# A Nanobody Against a Multi-Ubiquitin Domain Protein

A proline stood out in this binding site, its ring exposed just past the end of a strand, with three of the nanobody's aromatic side chains gathered around it. It belonged to the target, a multi-ubiquitin domain-containing protein from Micrococcales, and the site continued across a neighboring helix to the loops beyond. All structures here were computed rather than measured, so read every outcome, and every effect on binding, as a prediction.

Target sequence: MSAEASKKPDNPSTYEIVVNGQLKEVPAATVTYASVGAIAFPEHAGNGDITFVITYRKAHEPKEGSLTEGGTVEVKHRGTVFNVTFTRRS

Starting nanobody: QVQLQESGGGLVQPGGSLRLSCAASGRLSRYANVSWFRQAPGKEREFVATAVLRSGKIFYADSVQGRFTVSRDNAKNTVYLQMNSLKPEDTAVYYCAILGFRSSDGAKFYWGQGTQVTVSS

Folding the sequences together gives this model.
């Protein structure tokens, strides 16, 4: 029996991010505006009267910035931080 | 717990089409979004598309925009990914993931085992 290959697929790997100071798991490095907003404010998920205001840091290039509707962020396995607030459209 | 089953993968020639299905054990209305991801051998899992269930808005990765379409059948609690104009670089295991709100831990992702798509002549 040869040595156990280190290239076996892991369990579906998760990425550990921080959203408004809370640790959360996501299924892939690419996270969407919709997912981050829903993680931060589940009661506002998909609400057309709400616009999330999302900033991030400690991501992959670009390492920091704003995440807008339709956009994505490439997160690290650990350490990427999101700050989320929201506004109401009138 | 949410259980997901992907299906519809297979071998197809470049330029061909496939439709993937993601069947959920619960009502789709209980979820924030349904997303599709894919993972090619030796690469990280990457985003393909997401459907925001409450609003009906759908967002696509640039690499698939115009070629892939998400739809759903609420009566069957199933989300579909119609993949057209397939290219060899679309070869991957495709996963659906659902962001749900029904745990004490707030929003949580659930995902299935994946379905293999191979685009090769």
């Amino acid at each position: 029996m040869s040595a156990e290959a280190s290239k076996k697929p892991d369990n579906p790997s998760t990425y550990e991010i921080v959203v408004n100071g809370q640790l959360k798991e996501v299924p892939a490095a690419t996270v969407t505006y919709a997912s981050v907003g829903a993680i931060a404010f589940p009661e506002h998920a998909g609400n057309g009267d709400i616009t999330f205001v999302i900033t991030y840091r400690k991501a992959h290039e670009p390492k920091e910035g704003s995440l807008t509707e339709g956009g994505t962020v490439e997160v690290k396995h650990r350490g990427t931080v999101f700050n989320v607030t929201f506004t109401r459209r009138s | 717990q949410v259980q997901l089953q992907e299906s519809g993968g297979g071998l197809v020639q470049p330029g061909g089409s496939l439709r993937l299905s993601c069947a959920a054990s619960g009502r789709l209305s209980r979820y924030a979004n349904v997303s599709w991801f894919r993972q090619a051998p030796g690469k990280e899992r990457e985003f393909v598309a997401t459907a925001v269930l409450r609003s009906g808005k759908i967002f696509y990765a640039d690499s698939v925009q115009g070629r892939f379409t998400v739809s759903r059948d609420n009566a069957k609690n199933t989300v579909y990914l119609q993949m057209n104009s397939l290219k060899p670089e679309d070869t991957a295991v495709y996963y659906c993931a659902i962001l749900g709100f029904r745990s004490s831990d707030g929003a949580k992702f659930y995902w299935g085992q994946g379905t293999q798509v191979t685009v090769s002549s």

Residues are numbered sequentially along each chain, without an antibody numbering scheme. Mutations always refer to the nanobody, and target residues are marked as such. Each variant was made from the incumbent, the best design up to that point, and compared with it.

## The strand, the helix and the loop beyond

The first variant, F109L, changed a CDR3 phenylalanine that lay against target Val26, Pro27 and Ser35. It scored far below the starting design, and no reliable binding pose emerged. Leucine is hydrophobic too, but it probably could not replace the broad, flat face that an aromatic ring offers a proline.

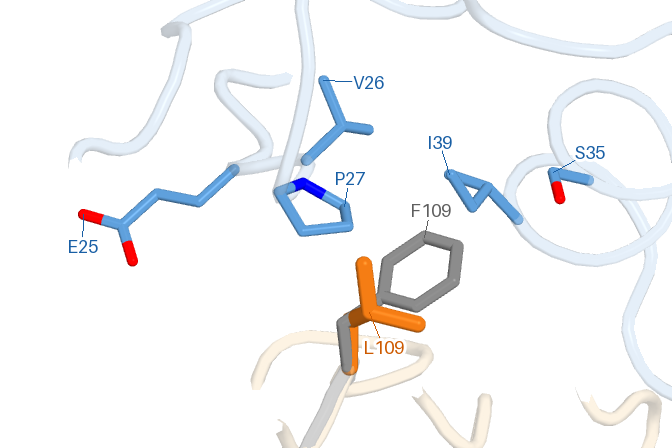
F109L beside target Val26, Pro27 and Ser35, with the old side chain in gray, the new one in orange and target residues in blue. These views use one predicted model apiece and draw its polar contacts as dashes; the text goes by what most predictions agree on, which may be fewer bonds.

R54V/S55N/L99S altered two regions. In CDR2, Arg54 rested on target Gly46 and Asn47, and Ser55 on target Gly46, while Leu99 in CDR3 covered target Ser35 and Ile39. This variant also scored far below the incumbent, and its placement was uncertain. Shortening the arginine or putting a small polar group against an isoleucine could each have been costly, but the three effects could not be separated.

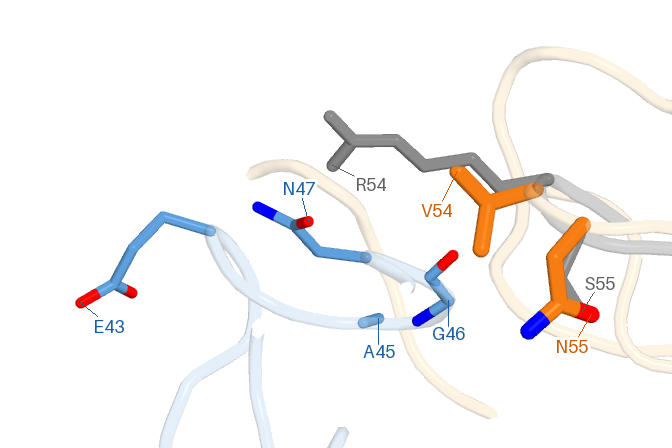
R54V and S55N near target Gly46 and Asn47.

## Around target Pro42

F101Y added a hydroxyl to the CDR3 ring that sat on target Pro42. The result was about level with the incumbent, which stayed. Tyr101 kept the packing and made a hydrogen bond to that proline's backbone. A bond at an exposed site often just replaces one to water, which may be why it brought no gain.

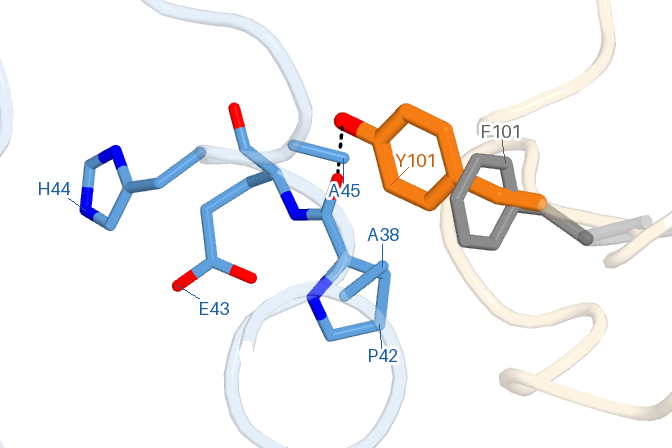
F101Y with target Ala38, Pro42 and Glu43.

A32K/F59N/F101H made three positions more polar. Ala32 in CDR1 had only grazed target Ala38 and Ala45, Phe59 in CDR2 had leaned on target Gly70, and Phe101 on target Pro42. Together the mutations scored far below the incumbent and left no dependable model of the complex. These target residues have no polar side chains to pair with, so the set may have given up hydrophobic contact for little return.

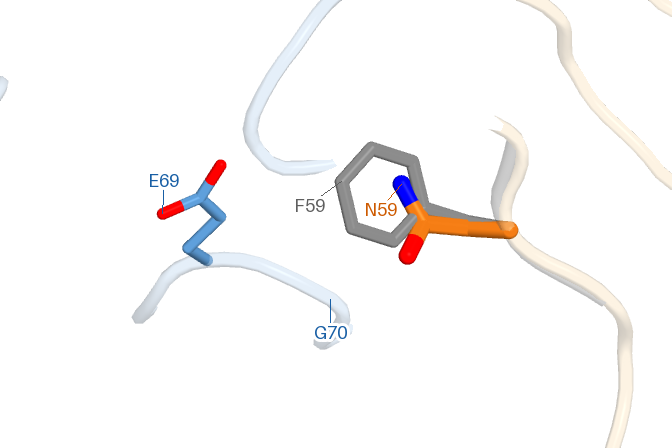
F59N near target Glu69 and Gly70.

F101I put a branched aliphatic side chain in place of the ring on target Pro42. It scored above the starting design and became the incumbent. Ile101 still packed on the proline, while framework Arg45 lost a hydrogen bond to the backbone of target Ser13. The smaller side chain may have fitted the helix end more easily, although the contacts did not establish that.

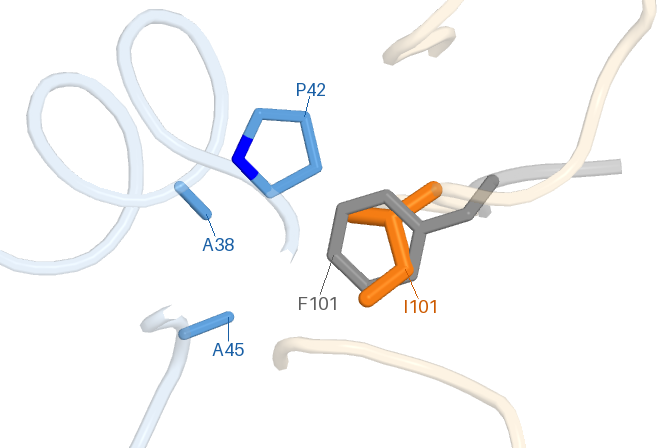
F101I with target Ala38, Pro42 and Ala45.

## The flanks of CDR3 and the tip of CDR2

K108Y replaced a CDR3 lysine that had no lasting contact with the target. The variant fell far below the incumbent. Tyr108 found no steady partner either, and nanobody Arg45 no longer packed on target Pro12 and Ala28. An indirect effect on the loop's shape or the docking angle was plausible, but the contacts left the size of the drop unexplained.

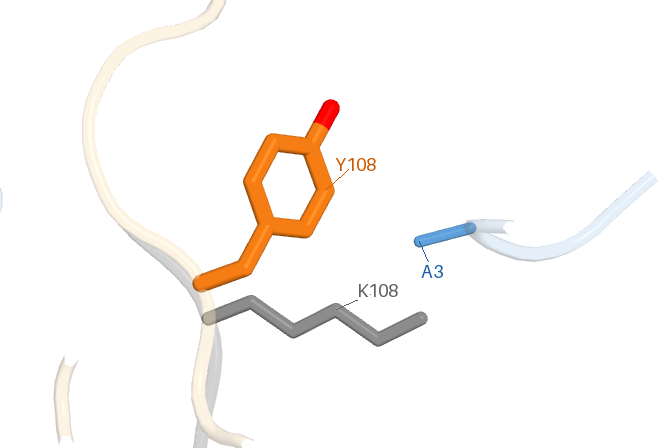
K108Y with target Ala3.

In R54Y/L99F/A107P, aromatic rings replaced Arg54, on target Gly46 and Asn47, and Leu99, on the target helix. Proline replaced Ala107, which touched target Ile39. The combination scored far below the incumbent, with no trustworthy pose. Extra bulk or a stiffened CDR3 backbone might have spoiled the fit, though this variant could not show which mutation mattered.

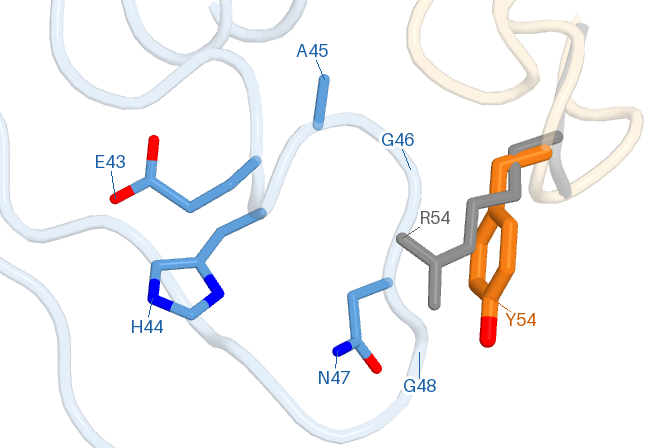
R54Y beside the target stretch from Glu43 to Gly48.

A32L enlarged the CDR1 alanine that just brushed target Ala38 and Ala45. It scored about the same as the incumbent and was not kept. Leu32 packed on both alanines and on target Pro42, and framework Glu44 and Arg45 gained hydrogen bonds. However, nanobody Asn33 lost its hydrogen bond to target Ser35, and Leu99 lost its packing there, so gains and losses may have canceled.

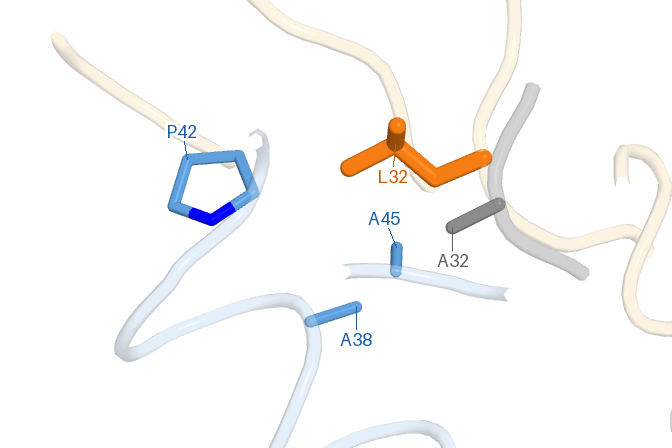
A32L with target Ala38, Pro42 and Ala45.

L99P changed only the leucine that lay across target Ser35 and Ile39. Its score was far below the incumbent's, and the nanobody could not be placed with confidence. Proline has less reach, lacks a backbone NH and restricts the chain, so it could have both uncovered the isoleucine and distorted the base of CDR3.

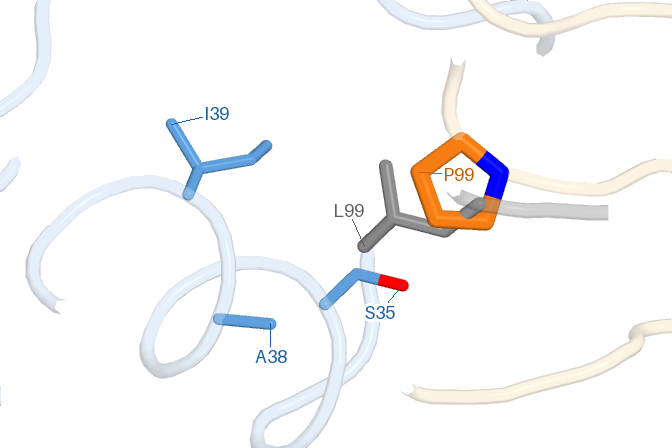
L99P opposite target Ser35, Ala38 and Ile39.

R54Y then appeared alone, removing the arginine that lay along target Gly46 and Asn47. It scored far below the incumbent, again without a settled pose. This mutation was therefore enough by itself to cause a loss like that of the earlier triple. A flexible chain with a charged, hydrogen-bonding tip probably suited the loop's exposed backbone better than a rigid ring.

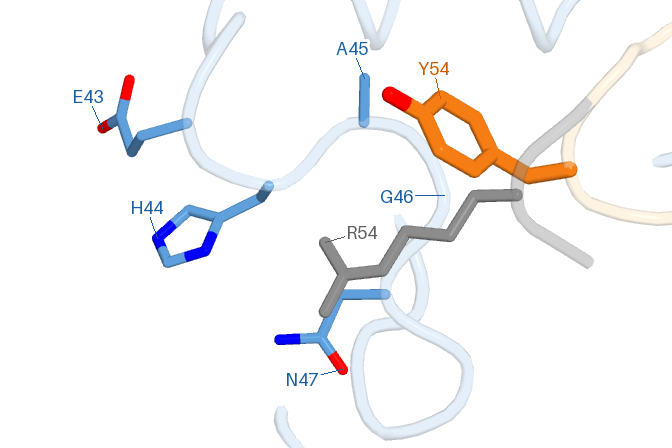
R54Y near target Glu43, Gly46 and Asn47.

R54F/A97G/D105E paired another ring at that position with two CDR3 mutations. Ala97 had been in marginal contact with target Pro27, and Asp105 with target Lys24. The three together came in far below the incumbent. Phe54 retained target Gly46 but lost Asn47, and neither Gly97 nor Glu105 held a steady contact. Elsewhere, nanobody Arg45 came off target Ala28 and Phe59 off target Glu69. The result fitted a preference for arginine at 54 without isolating it.

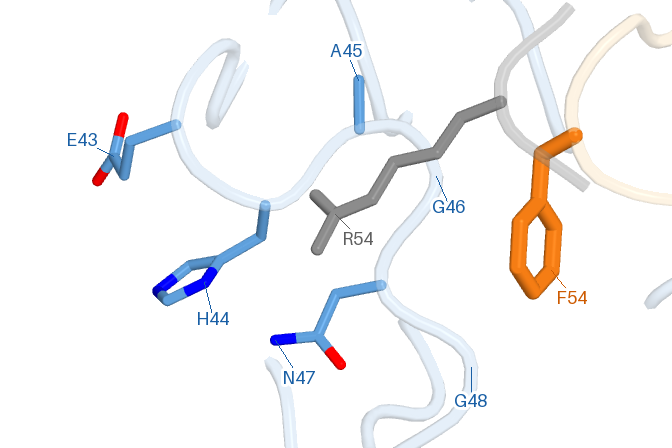
R54F beside target Glu43, Gly46 and Asn47.

## CDR1 on the helix and CDR3 on the strand

N33E/D105G/F109W changed Asn33, hydrogen-bonded to target Ser35, along with Asp105, at the fringe of target Lys24, and Phe109, on target Val26 and Pro27. It scored below the incumbent. Glu33 bonded to target Thr32 instead, Gly105 grazed target Pro42, and Trp109 kept both of the old ring's partners. Nanobody Arg45 shifted from target Pro12 and Ala28 to Ser13, Phe37 also left target Ala28, and Ala97 settled on target Pro27. The larger ring may have nudged the framework aside, though the other mutations could have contributed.

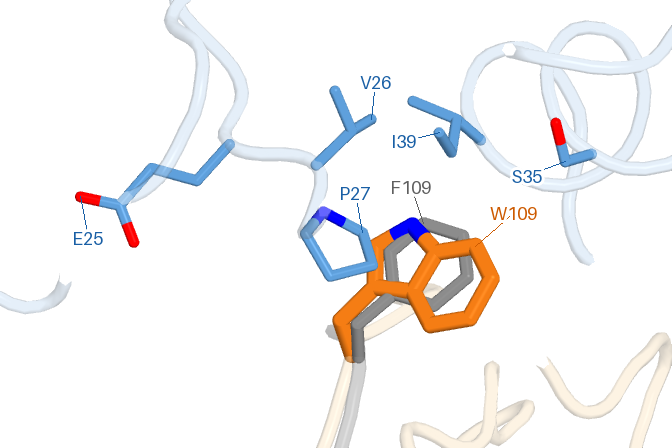
F109W with target Val26, Pro27 and Ser35.

A32L/N33E/R102D combined two mutations seen before with a charge reversal in CDR3. Ala32 had skimmed target Ala38 and Ala45, Asn33 had bonded to target Ser35, and Arg102 had no stable partner. This variant scored above the incumbent and replaced it, carrying all three mutations forward.

Leu32 packed on target Pro42 and Ala45. Glu33 lay against target Ser35 and hydrogen-bonded to both its side chain and its backbone, while Asp102 made no steady contact. Framework Glu44 gained a bond to target His77, and Arg45 gained backbone bonds to target Tyr15 and Ala29, although some packing by Arg45 and Leu99 was lost. A carboxylate suits the free NH groups at the start of a helix, so Glu33 may have secured the serine contact that A32L alone had lost. No variant isolated its share or that of Asp102.

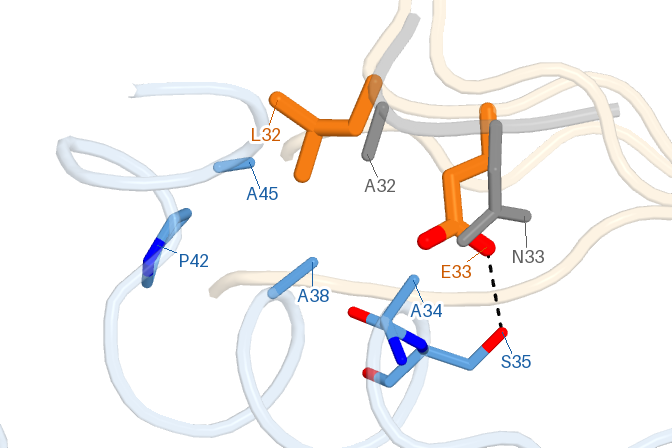
N33E and A32L with target Ser35, Pro42 and Ala45.

F109I put isoleucine where the phenylalanine covered target Val26 and Pro27. The score dropped far below the new incumbent's, and no convincing pose remained. Together with F109L, this suggested that hydrophobicity was insufficient here and that the ring's shape mattered.

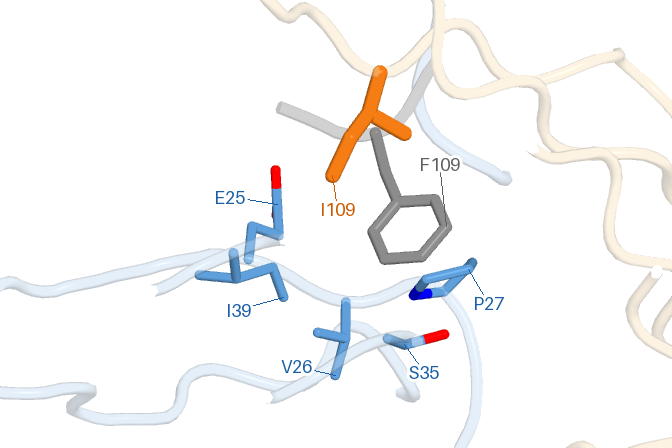
F109I beside target Val26 and Pro27.

L32E/E33W/A107E replaced Leu32, on target Pro42 and Ala45, and Glu33, bonded to target Ser35. It also replaced Ala107, which touched target Ile39 and bonded through its backbone to target Lys24. The variant scored far below the incumbent, with the docking unresolved. It brought charges to two nonpolar contacts and a bulky ring to a polar one, and any of these might have been responsible.

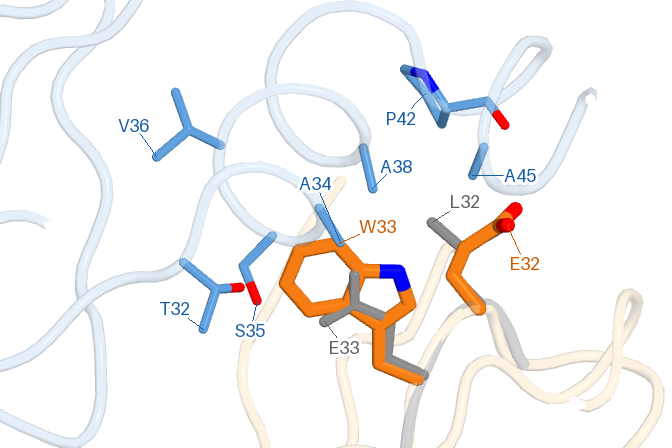
E33W and L32E near target Ser35, Ala38 and Pro42.

L32H/F59L/Y110R involved the same leucine on target Pro42 and Ala45, a Phe59 that now only grazed target Ala34, and Tyr110, which had no persistent contact. The set scored below the incumbent. His32 packed on target Ala38, Pro42 and Ala45, Leu59 reached target Thr32, and Arg110 found no steady partner. Yet nanobody Arg45 lost its backbone bonds to target Tyr15 and Ala29, and Arg54 lost one to the backbone of target Glu43. Those losses may have outweighed the added packing.

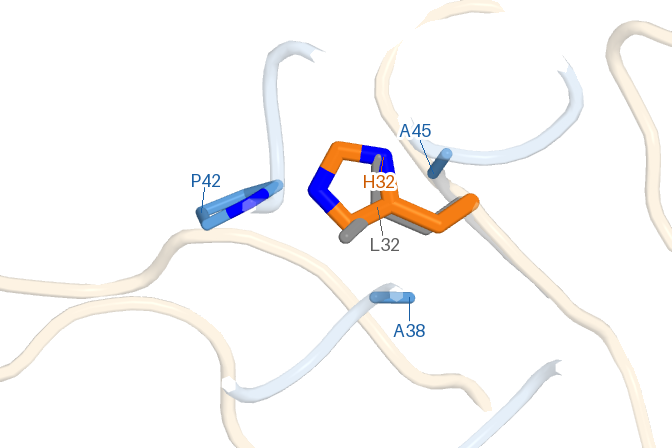
L32H with target Ala38, Pro42 and Ala45.

L32F/V52F/D102Q placed rings at Leu32, on target Pro42 and Ala45, and at Val52, which lightly touched target Ala34 and Gly46. It also neutralized Asp102, which lacked a regular contact. Far below the incumbent was where this combination scored. Phe32 kept the leucine's partners, Phe52 packed on target Thr32 and Ala34, and Gln102 remained free. Nanobody Arg45 regained target Pro12, but three residues lost hydrogen bonds: Glu33 to the backbone of target Ser35, Glu44 to target His77 and Arg45 to target Tyr15. The added bulk may have pushed polar partners apart.

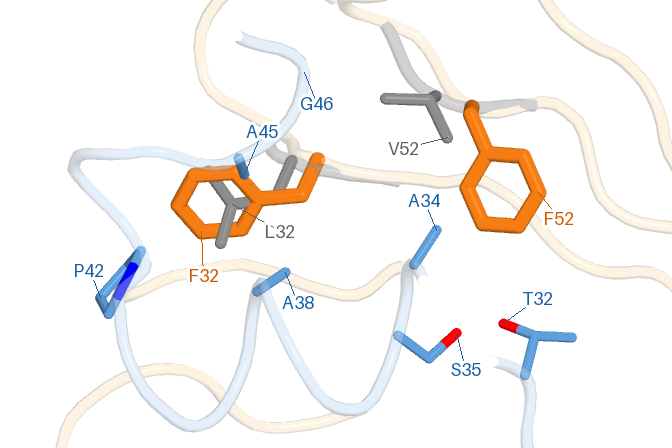
L32F and V52F near target Thr32, Ala34, Pro42 and Ala45.

## The base and tip of CDR3

V52T/L99G/F109Y changed Val52, just within reach of target Ala34 and Gly46, Leu99, on target Ile39, and Phe109, on target Val26 and Pro27. It scored far below the incumbent and gave no credible pose. Glycine removed the leucine's hydrophobic cover entirely, making it a reasonable suspect, but the two new hydroxyls could not be cleared.

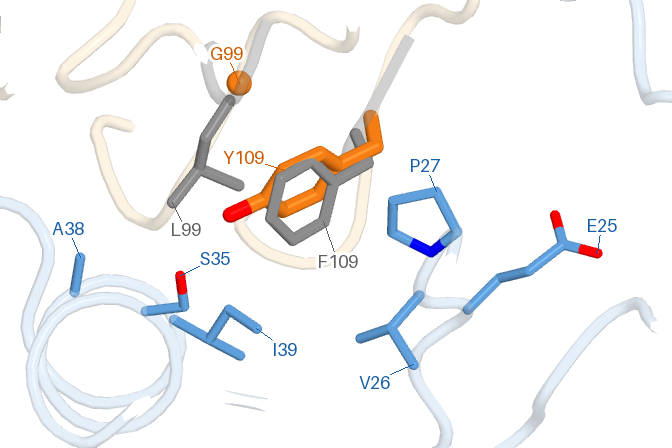
F109Y and L99G near target Val26, Pro27 and Ile39.

S104G removed the side chain of a CDR3 serine with no sustained target contact. The variant scored above the incumbent and took its place. Gly104 made no steady contact either, but nanobody Arg30 gained a hydrogen bond to the backbone of target Pro42. Meanwhile, Leu32 left target Ala45, Ala107 left target Ile39, and Asp105 lost a backbone bond to target Lys24. Glycine may have let the loop turn more comfortably, since the contacts alone did not account for the gain.

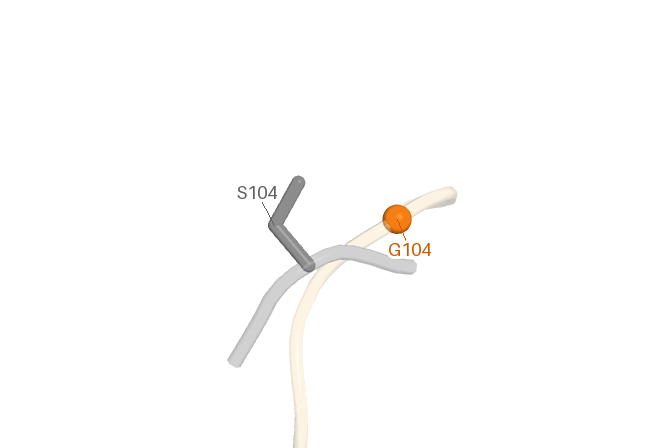
S104G, with no target residue close enough to be drawn.

## The whole interface

That variant was the best overall. It carried A32L/N33E/F101I/R102D/S104G, scored far above the starting design and had a confidently predicted interface.

Final nanobody: QVQLQESGGGLVQPGGSLRLSCAASGRLSRYLEVSWFRQAPGKEREFVATAVLRSGKIFYADSVQGRFTVSRDNAKNTVYLQMNSLKPEDTAVYYCAILGIDSGDGAKFYWGQGTQVTVSS

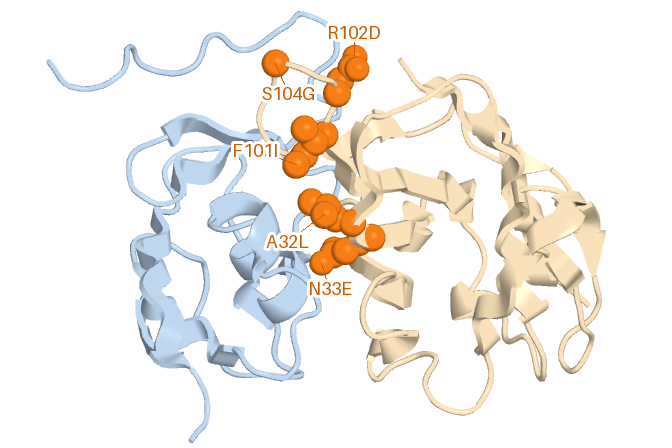
The final complex, with the target in pale blue, the nanobody in pale orange and side chains that differ from the start as orange spheres.

The predictions favored an aromatic cluster around target Pro27, formed by nanobody Phe37, Phe109 and Trp111. Of these, only position 109 was varied, and it did best as phenylalanine. Nearby, framework Glu44 and Arg45 supplied hydrogen bonds to target Tyr15, His77 and the surrounding backbone. Nanobody Phe47 on target Thr30 and Thr32, and the Lys57 salt bridge to target Glu69, were retained but never tested.

Along the helix, the models favored medium-sized aliphatic side chains: Leu99 on target Ile39, and Ile101 and Leu32 on target Pro42. Glu33 suited target Ser35, though it and Leu32 improved the design only in combination with Asp102. Beyond the helix, the long, polar Arg54 was preferred against target Glu43, Gly46 and Asn47, and glycine was favored at position 104 in CDR3.

The clearest things to avoid for predicted binding were leucine or isoleucine at 109, proline at 99, and tyrosine at 54 or 108. Added packing was no guarantee of progress, especially when hydrogen bonds were lost elsewhere. The computed preference was for nonpolar side chains sized to the target's two prolines and its isoleucine, with the polar contacts around them left intact.